Interviewer: The target is a bacterial EthD domain-containing protein: MAEDSAANSQIVLNVLYNEPTDPAAFEAYYAQTHLPLVDKIAGLANAVLIKGLPNPDGSKPAFYRIAQLYFDSAEQMAASMGSPEGQAAVADLANFATGGVTVVAGTTT

The starting binder is a nanobody: QLQLVESGGGLVQAGGSMRLSCAASRNDDLAFMGWHRQAPGKQRELVAKIILIFPYYADSVKGRFTISRDNTKNTVYLQMNSLKVEDTAVYYCAAKGFGGKDAYWGQGTQVTVSS

The predicted pose of the binder on its target:
Amino acid sequence: MAEDSAANSQIVLNVLYNEPTDPAAFEAYYAQTHLPLVDKIAGLANAVLIKGLPNPDGSKPAFYRIAQLYFDSAEQMAASMGSPEGQAAVADLANFATGGVTVVAGTTT
Amino acid sequence: QLQLVESGGGLVQAGGSMRLSCAASRNDDLAFMGWHRQAPGKQRELVAKIILIFPYYADSVKGRFTISRDNTKNTVYLQMNSLKVEDTAVYYCAAKGFGGKDAYWGQGTQVTVSS
């Protein structure tokens, strides 16, 4: 049961972006510079890019954007993120993510 | 505004261990924190940095040094094992916020490794 769950599980690196100071500048840089760096990272099983929706009361979402990077194992995540391409993508967050970023790594269940 | 205060330096024999600490004055959203060092007559060089949750090391210290971060104390640590005379330097803490701003630097702490 636990071993089967681990064998079927994926590792998800969740990158949670807070509201940036200038959303238009964020979106331009994200599309033109940041995502091309992420595309260079080998070993991703999948990537899901999410734009936060307004809450039902019209207020801003808890996070502006979410990126979910999937890996087949913790070992693969360590290899991918430890690579020069992984380091470049992670370091690039400082250049445009003016609202800050929270990162949570987890396993699917 | 943001201040970084290093501690833990000193004199140690080759083969020994030492832990450096760097406390940040605020719990800002720091993109990364890390350590650089400058030996006499040499340029300042990166030793280790931690970007969000990911550590990165210079080749010369891989396997011997470990960087870690305690966000509850706004502190980054450098555990230095198997120290060599070549590790003798002033060690500087550095941190950078989001938004492309320049890095903040501490005043430095001397590490001296004797043979």

How does it sit?

Designer: The structures and binding effects discussed here all come from computation, not measurement. Numbering runs sequentially along each chain, without an antibody scheme.

In the binder's CDR2 loop, Ile51 rests on target Val90 and Ala91, Leu52 and Ile53 on target Val103, and Phe54 on target Leu13, Met81 and Val90. Binder Tyr56 hydrogen-bonds to the target's Met81 backbone and lies against its Gln87.

In CDR3, Phe98 covers a largely nonpolar target patch: Leu93, Ala94, Ala97, Thr98, Gly100 and Val101. Binder Gly99 and Gly100 form backbone-to-backbone hydrogen bonds with target Ala94, a helix residue that Ala31 of CDR1 also touches.

Interviewer: What happens with Y56W+F98Y?

Designer: This mutant is predicted to impair binding severely. It enlarges the ring beside target Met81 and adds a hydroxyl at the nonpolar patch, but no reliable pose emerges to show which edit matters.

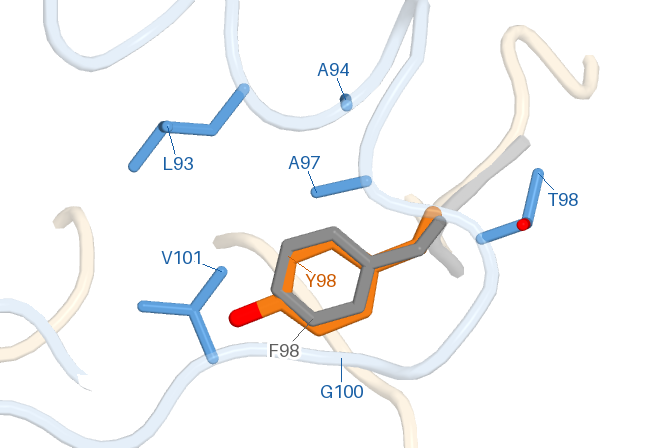
F98Y, with the old side chain gray, the new one orange, and target residues including Leu93, Ala94 and Val101 blue. Dashes in these pictures mark polar contacts in a single prediction; the text follows the consensus of the predictions, so the two can differ.

Interviewer: And G99D, in CDR3?

Designer: Predicted binding is about the same. Aspartate finds no stable contact, and binder positions 99 and 100 both lose their hydrogen bonds to target Ala94, suggesting those bonds are dispensable. The start remains the running best.

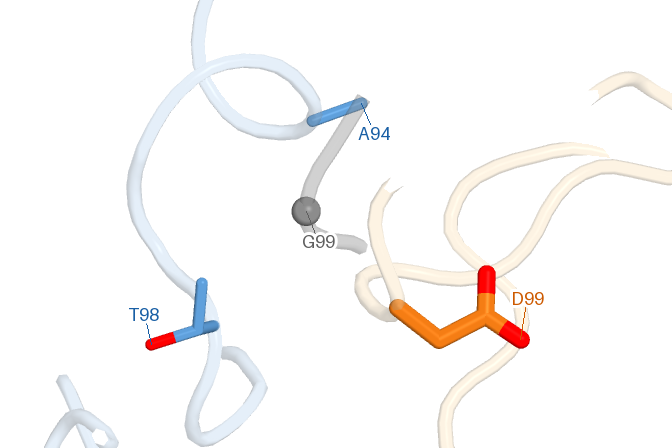
G99D beside target Ala94 and Thr98.

Interviewer: What about D29S+F98L?

Designer: The pair is predicted to impair binding. Binder Asp29 only grazes target Gly99, whereas Phe98 spans the patch. Leucine may cover it less well than a flat ring, but the mutant's placement is uncertain and neither edit is isolated.

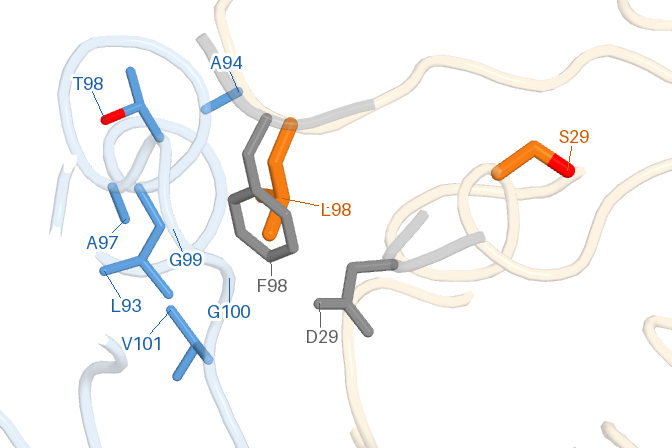
D29S+F98L with target residues including Leu93, Gly99 and Val101.

Interviewer: How does F54L+Y56H fare in CDR2?

Designer: It is predicted to impair binding greatly. Both side chains around target Met81 shrink, and histidine is more polar. Lost hydrophobic packing is plausible, though there is no trustworthy pose to check.

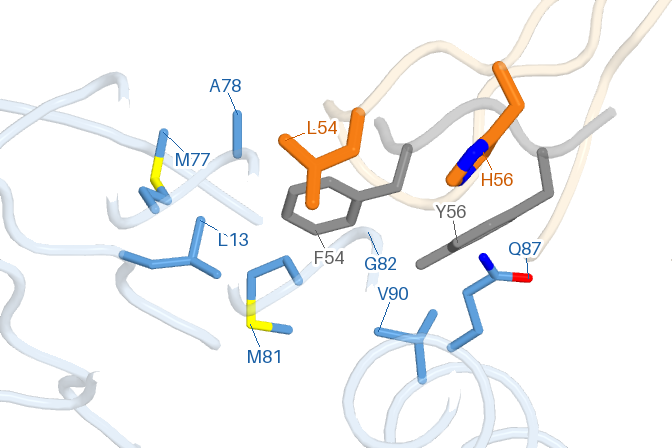
F54L+Y56H with target residues including Leu13, Met81, Gln87 and Val90.

Interviewer: And Y56N+G99N?

Designer: These edits are also predicted to impair binding greatly, leaving the pose unresolved. Asparagine may be too short to reach the target's Met81 backbone as tyrosine does. The tolerance of G99D points toward position 56, without proving it.

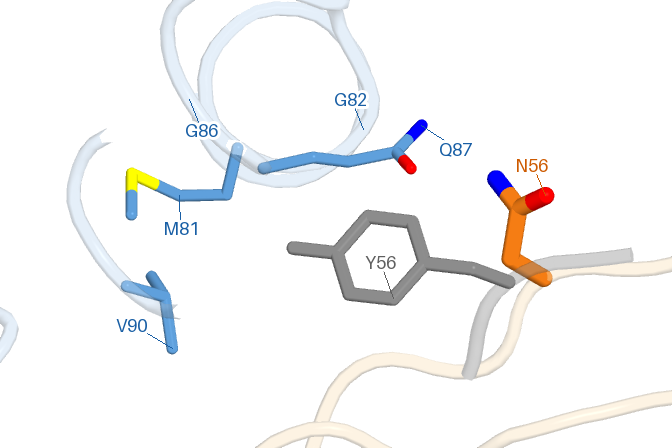
Y56N with target residues including Met81 and Gln87.

Interviewer: What does F54S do alone?

Designer: That edit is predicted to impair binding sharply. A small polar group replaces the ring lying against target Leu13, Met81 and Val90. No dependable pose results, but serine presumably cannot cover those greasy side chains.

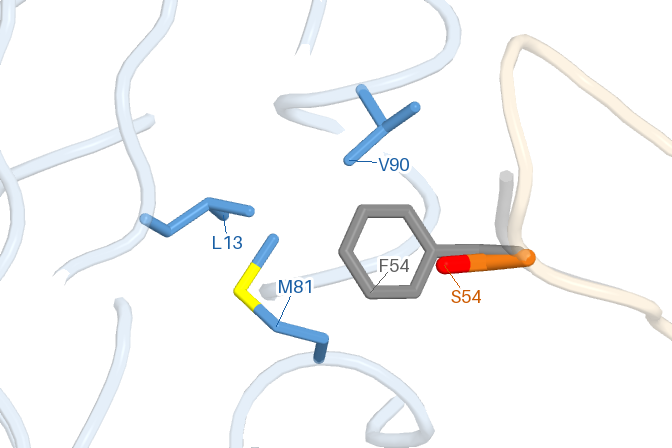
F54S laid onto the earlier design's pose, beside target Leu13, Met81 and Val90.

Interviewer: And F98Y alone?

Designer: It is predicted to improve binding and becomes the running best. Tyrosine keeps the whole patch, while binder Leu52 gains target Val90 and Leu93, and binder Phe54 loses Val90. That repacking may be the benefit. The result also implicates Y56W in the first mutant's decline.

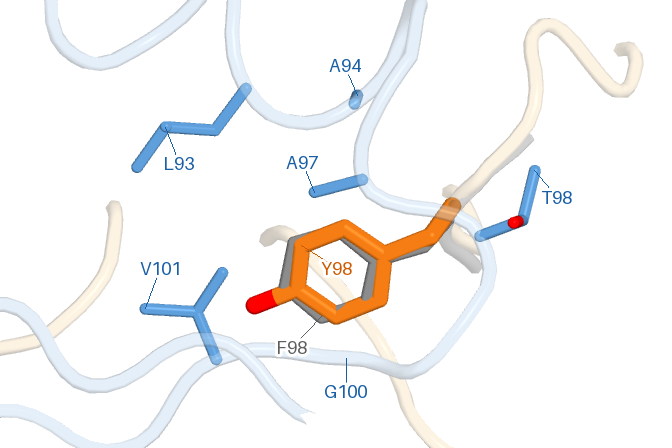
F98Y with target residues including Leu93, Ala97 and Val101.

Interviewer: Building on that, what about L52V?

Designer: Predicted binding hardly moves, so leucine stays. The shorter valine keeps target Val103 but gives up Val90, Leu93 and Val101. Binder Phe54 regains Val90, which may compensate.

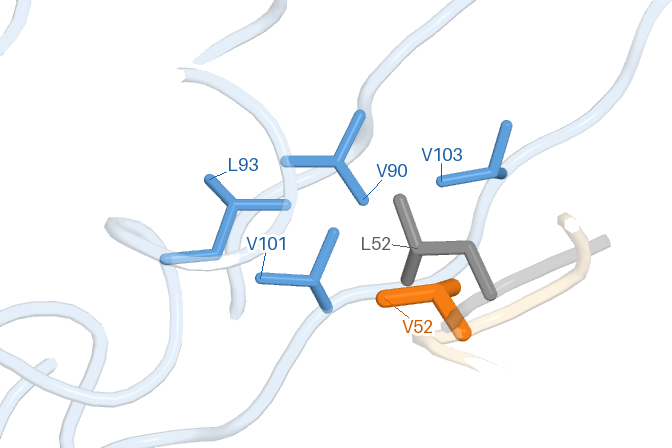
L52V beside target Val90, Leu93, Val101 and Val103.

Interviewer: What follows from Y98R?

Designer: Arginine is predicted to impair binding heavily, and the binder can no longer be placed reliably. A flexible, charged side chain probably suits target Leu93, Ala97 and Val101 much less than a ring does.

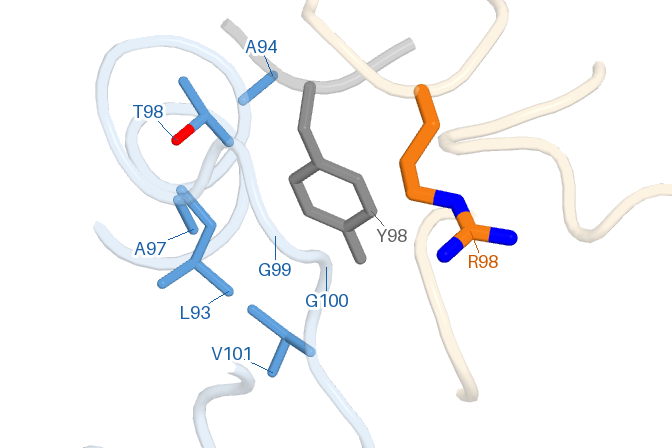
Y98R with target residues including Leu93, Ala97 and Val101.

Interviewer: And F32E+Y98W?

Designer: Together they are predicted to improve binding, and both carry forward. Tryptophan lays a larger ring on the same patch, while position 32, in CDR1, has no lasting contact before or after. Binder Phe54 regains target Val90, binder Leu52 loses Val90 and Leu93, and binder Ala31 leaves target Ala94. This mutant alone cannot assign the credit.

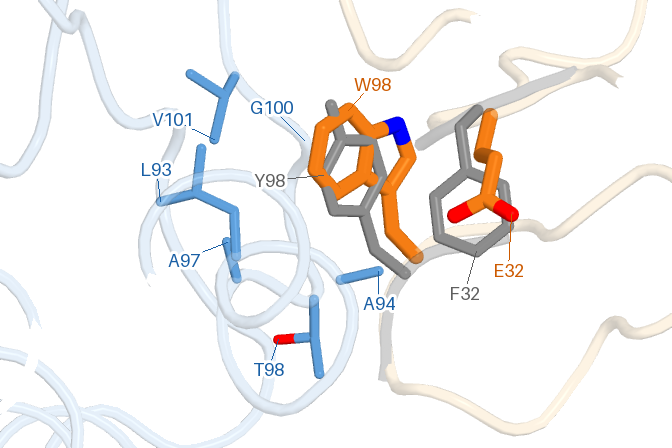
F32E+Y98W with target residues including Leu93, Ala94 and Val101.

Interviewer: What if W98Y restores tyrosine, keeping Glu32?

Designer: Binding is predicted to stay level, so the running best keeps tryptophan. Tyrosine covers the same patch, and those neighbouring contact shifts reverse. With the rings performing alike, F32E probably contributed to the preceding gain, though its contacts do not explain how.

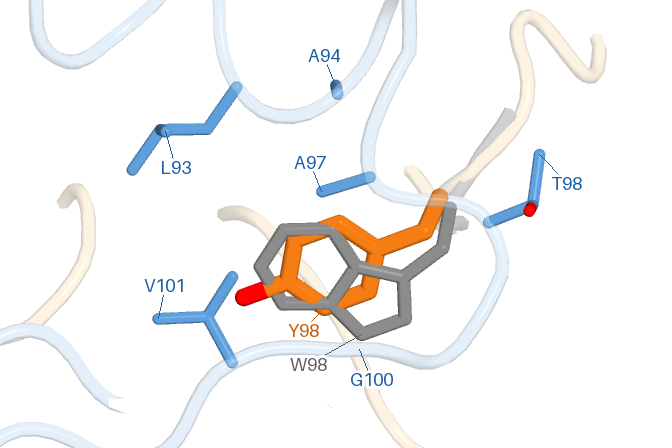
W98Y with target residues including Leu93, Thr98 and Val101.

Interviewer: How about A103P, further along CDR3?

Designer: It makes no appreciable difference to predicted binding and is not kept. Neither alanine nor the more rigid proline engages the target consistently.

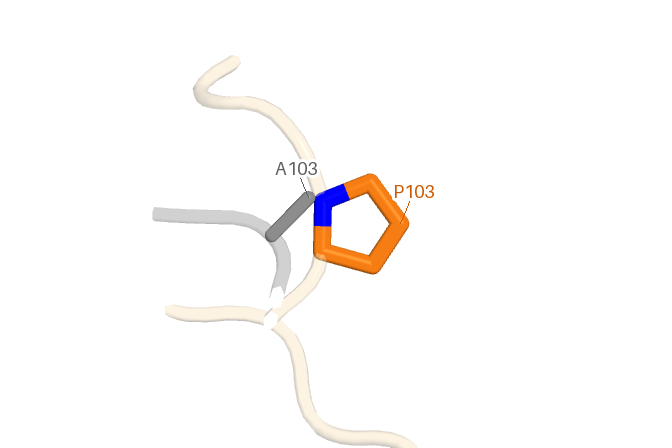
A103P, with no target residue close enough to draw.

Interviewer: And I53W+G99E?

Designer: This mutant is predicted to impair binding substantially. Tryptophan extends from target Val103 to the strand residues Leu13 and Ala105, and binder Tyr56 gains target Val90. But Glu99 merely brushes target Thr21 and Thr98, and target Ala94 loses both backbone hydrogen bonds and its contact with binder Lys96. Either bulk or charge could be responsible; added contacts do not guarantee a gain.

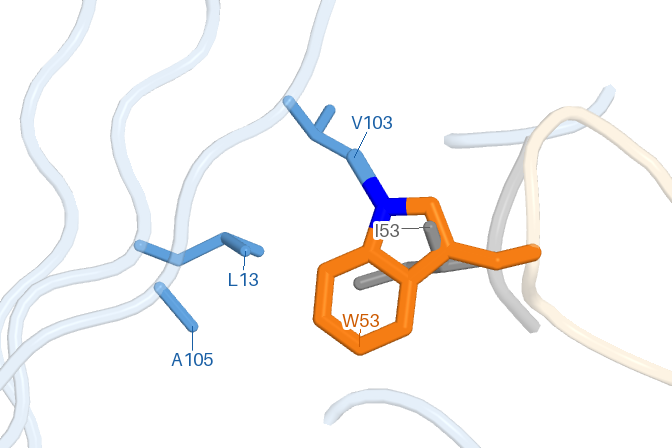
I53W beside target Leu13, Val103 and Ala105.

Interviewer: What does G100I do?

Designer: Predicted binding is essentially unchanged, and glycine stays. Isoleucine only skims target Ala94, losing the backbone hydrogen bond, and binder Lys96 also lets go of Ala94. Again that bond appears expendable.

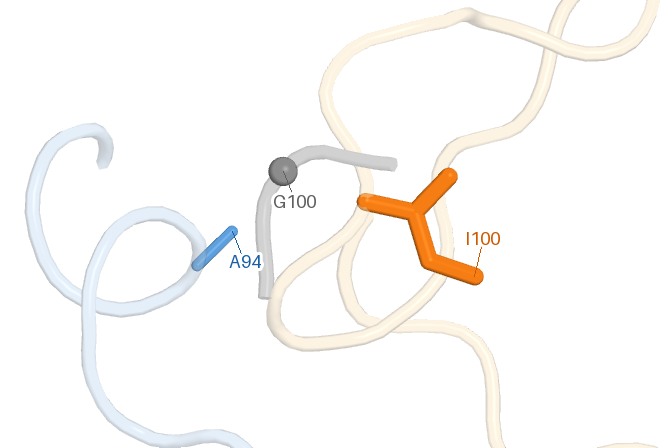
G100I beside target Ala94.

Interviewer: And G97L+A103P?

Designer: The pair is neutral for predicted binding and is not carried forward. Leucine, like glycine, scarcely reaches target Ala94, and proline makes no persistent contact. Ala94 gains binder Ala31 but loses binder Lys96 and the bond from binder Gly100, perhaps an even trade.

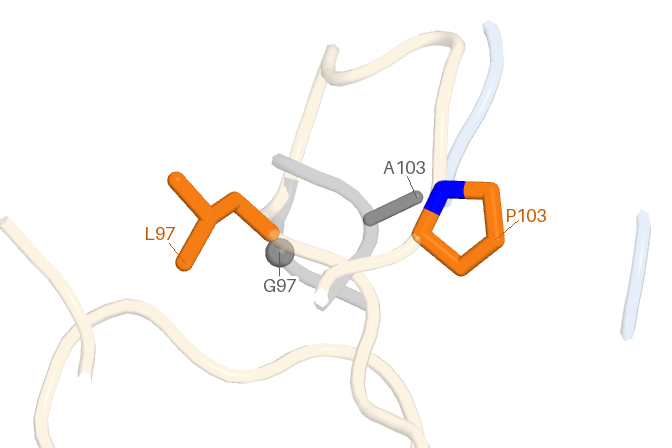
G97L+A103P, with no target residue near enough to show.

Interviewer: Back in CDR2, what about F54I?

Designer: Isoleucine is predicted to impair binding severely. It holds target Met81 but loses Leu13 and Val90. Taken with serine, this suggests that being hydrophobic is not enough: the position needs the ring's reach from strand to helix.

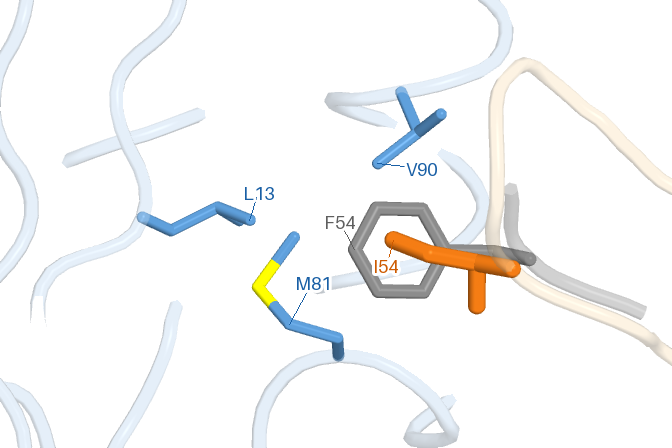
F54I beside target Leu13, Met81 and Val90.

Interviewer: And next door, P55T?

Designer: This edit is predicted to improve binding and joins the running best. Neither residue has a stable target contact, although binder Ala31 regains target Ala94. Removing proline might relax the backbone between binder Phe54 and Tyr56, but the contacts do not establish a cause.

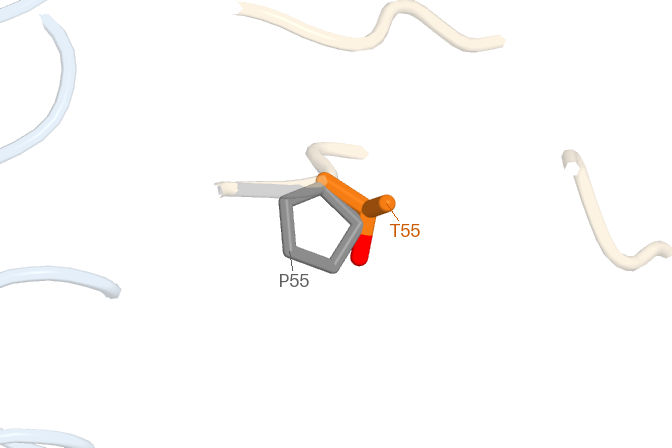
P55T, with no target residue close enough to draw.

Interviewer: What happens with W98F?

Designer: Phenylalanine is predicted to impair binding, so tryptophan stays. The smaller ring keeps target Ala97, Thr98, Gly100 and Val101 but loses Leu93 and Ala94. It reaches both in the starting design, so its coverage seems to depend on the surrounding binder.

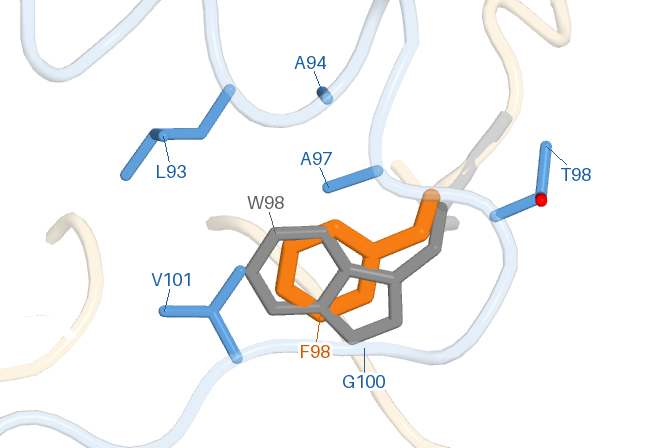
W98F with target residues including Leu93, Ala94 and Ala97.

Interviewer: Which design is best overall?

Designer: Relative to the start, it carries F32E+P55T+F98W and is predicted to improve binding greatly, with a confidently modelled interface. Its sequence is: QLQLVESGGGLVQAGGSMRLSCAASRNDDLAEMGWHRQAPGKQRELVAKIILIFTYYADSVKGRFTISRDNTKNTVYLQMNSLKVEDTAVYYCAAKGWGGKDAYWGQGTQVTVSS

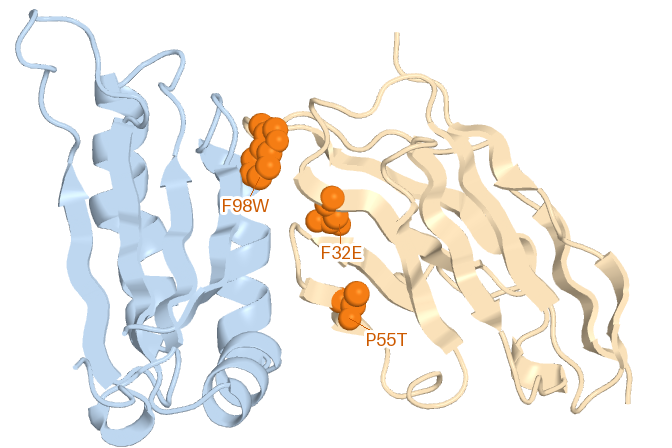
The whole final complex, with the target pale blue, the binder pale orange, and side chains that differ from the start as orange spheres.

Interviewer: So what does this target want from a binder?

Designer: The predictions favor aromatic side chains at binder positions 54, 56 and 98. Phe54 bridges target Leu13, Met81 and Val90. Tyr56 bonds to the target's Met81 backbone and leans on its Gln87. Tryptophan or tyrosine at 98 covers the patch around target Leu93 and Val101.

Around them, the binder's aliphatic Ile51, Leu52 and Ile53 cover target Val90, Ala91, Val101 and Val103. Binder Lys49 meets target Gln87, while binder Lys96 rests on target Ala94 and hydrogen-bonds to Asn95. Away from direct contact, the predictions favor binder Thr55 and probably Glu32. The binder's glycines at 99 and 100 each tolerate a substitution despite their backbone bonds.

They disfavor serine or isoleucine at 54, and arginine or, less severely, phenylalanine at 98. Replacing Tyr56 and combining I53W+G99E also look costly, though that evidence comes only from paired edits.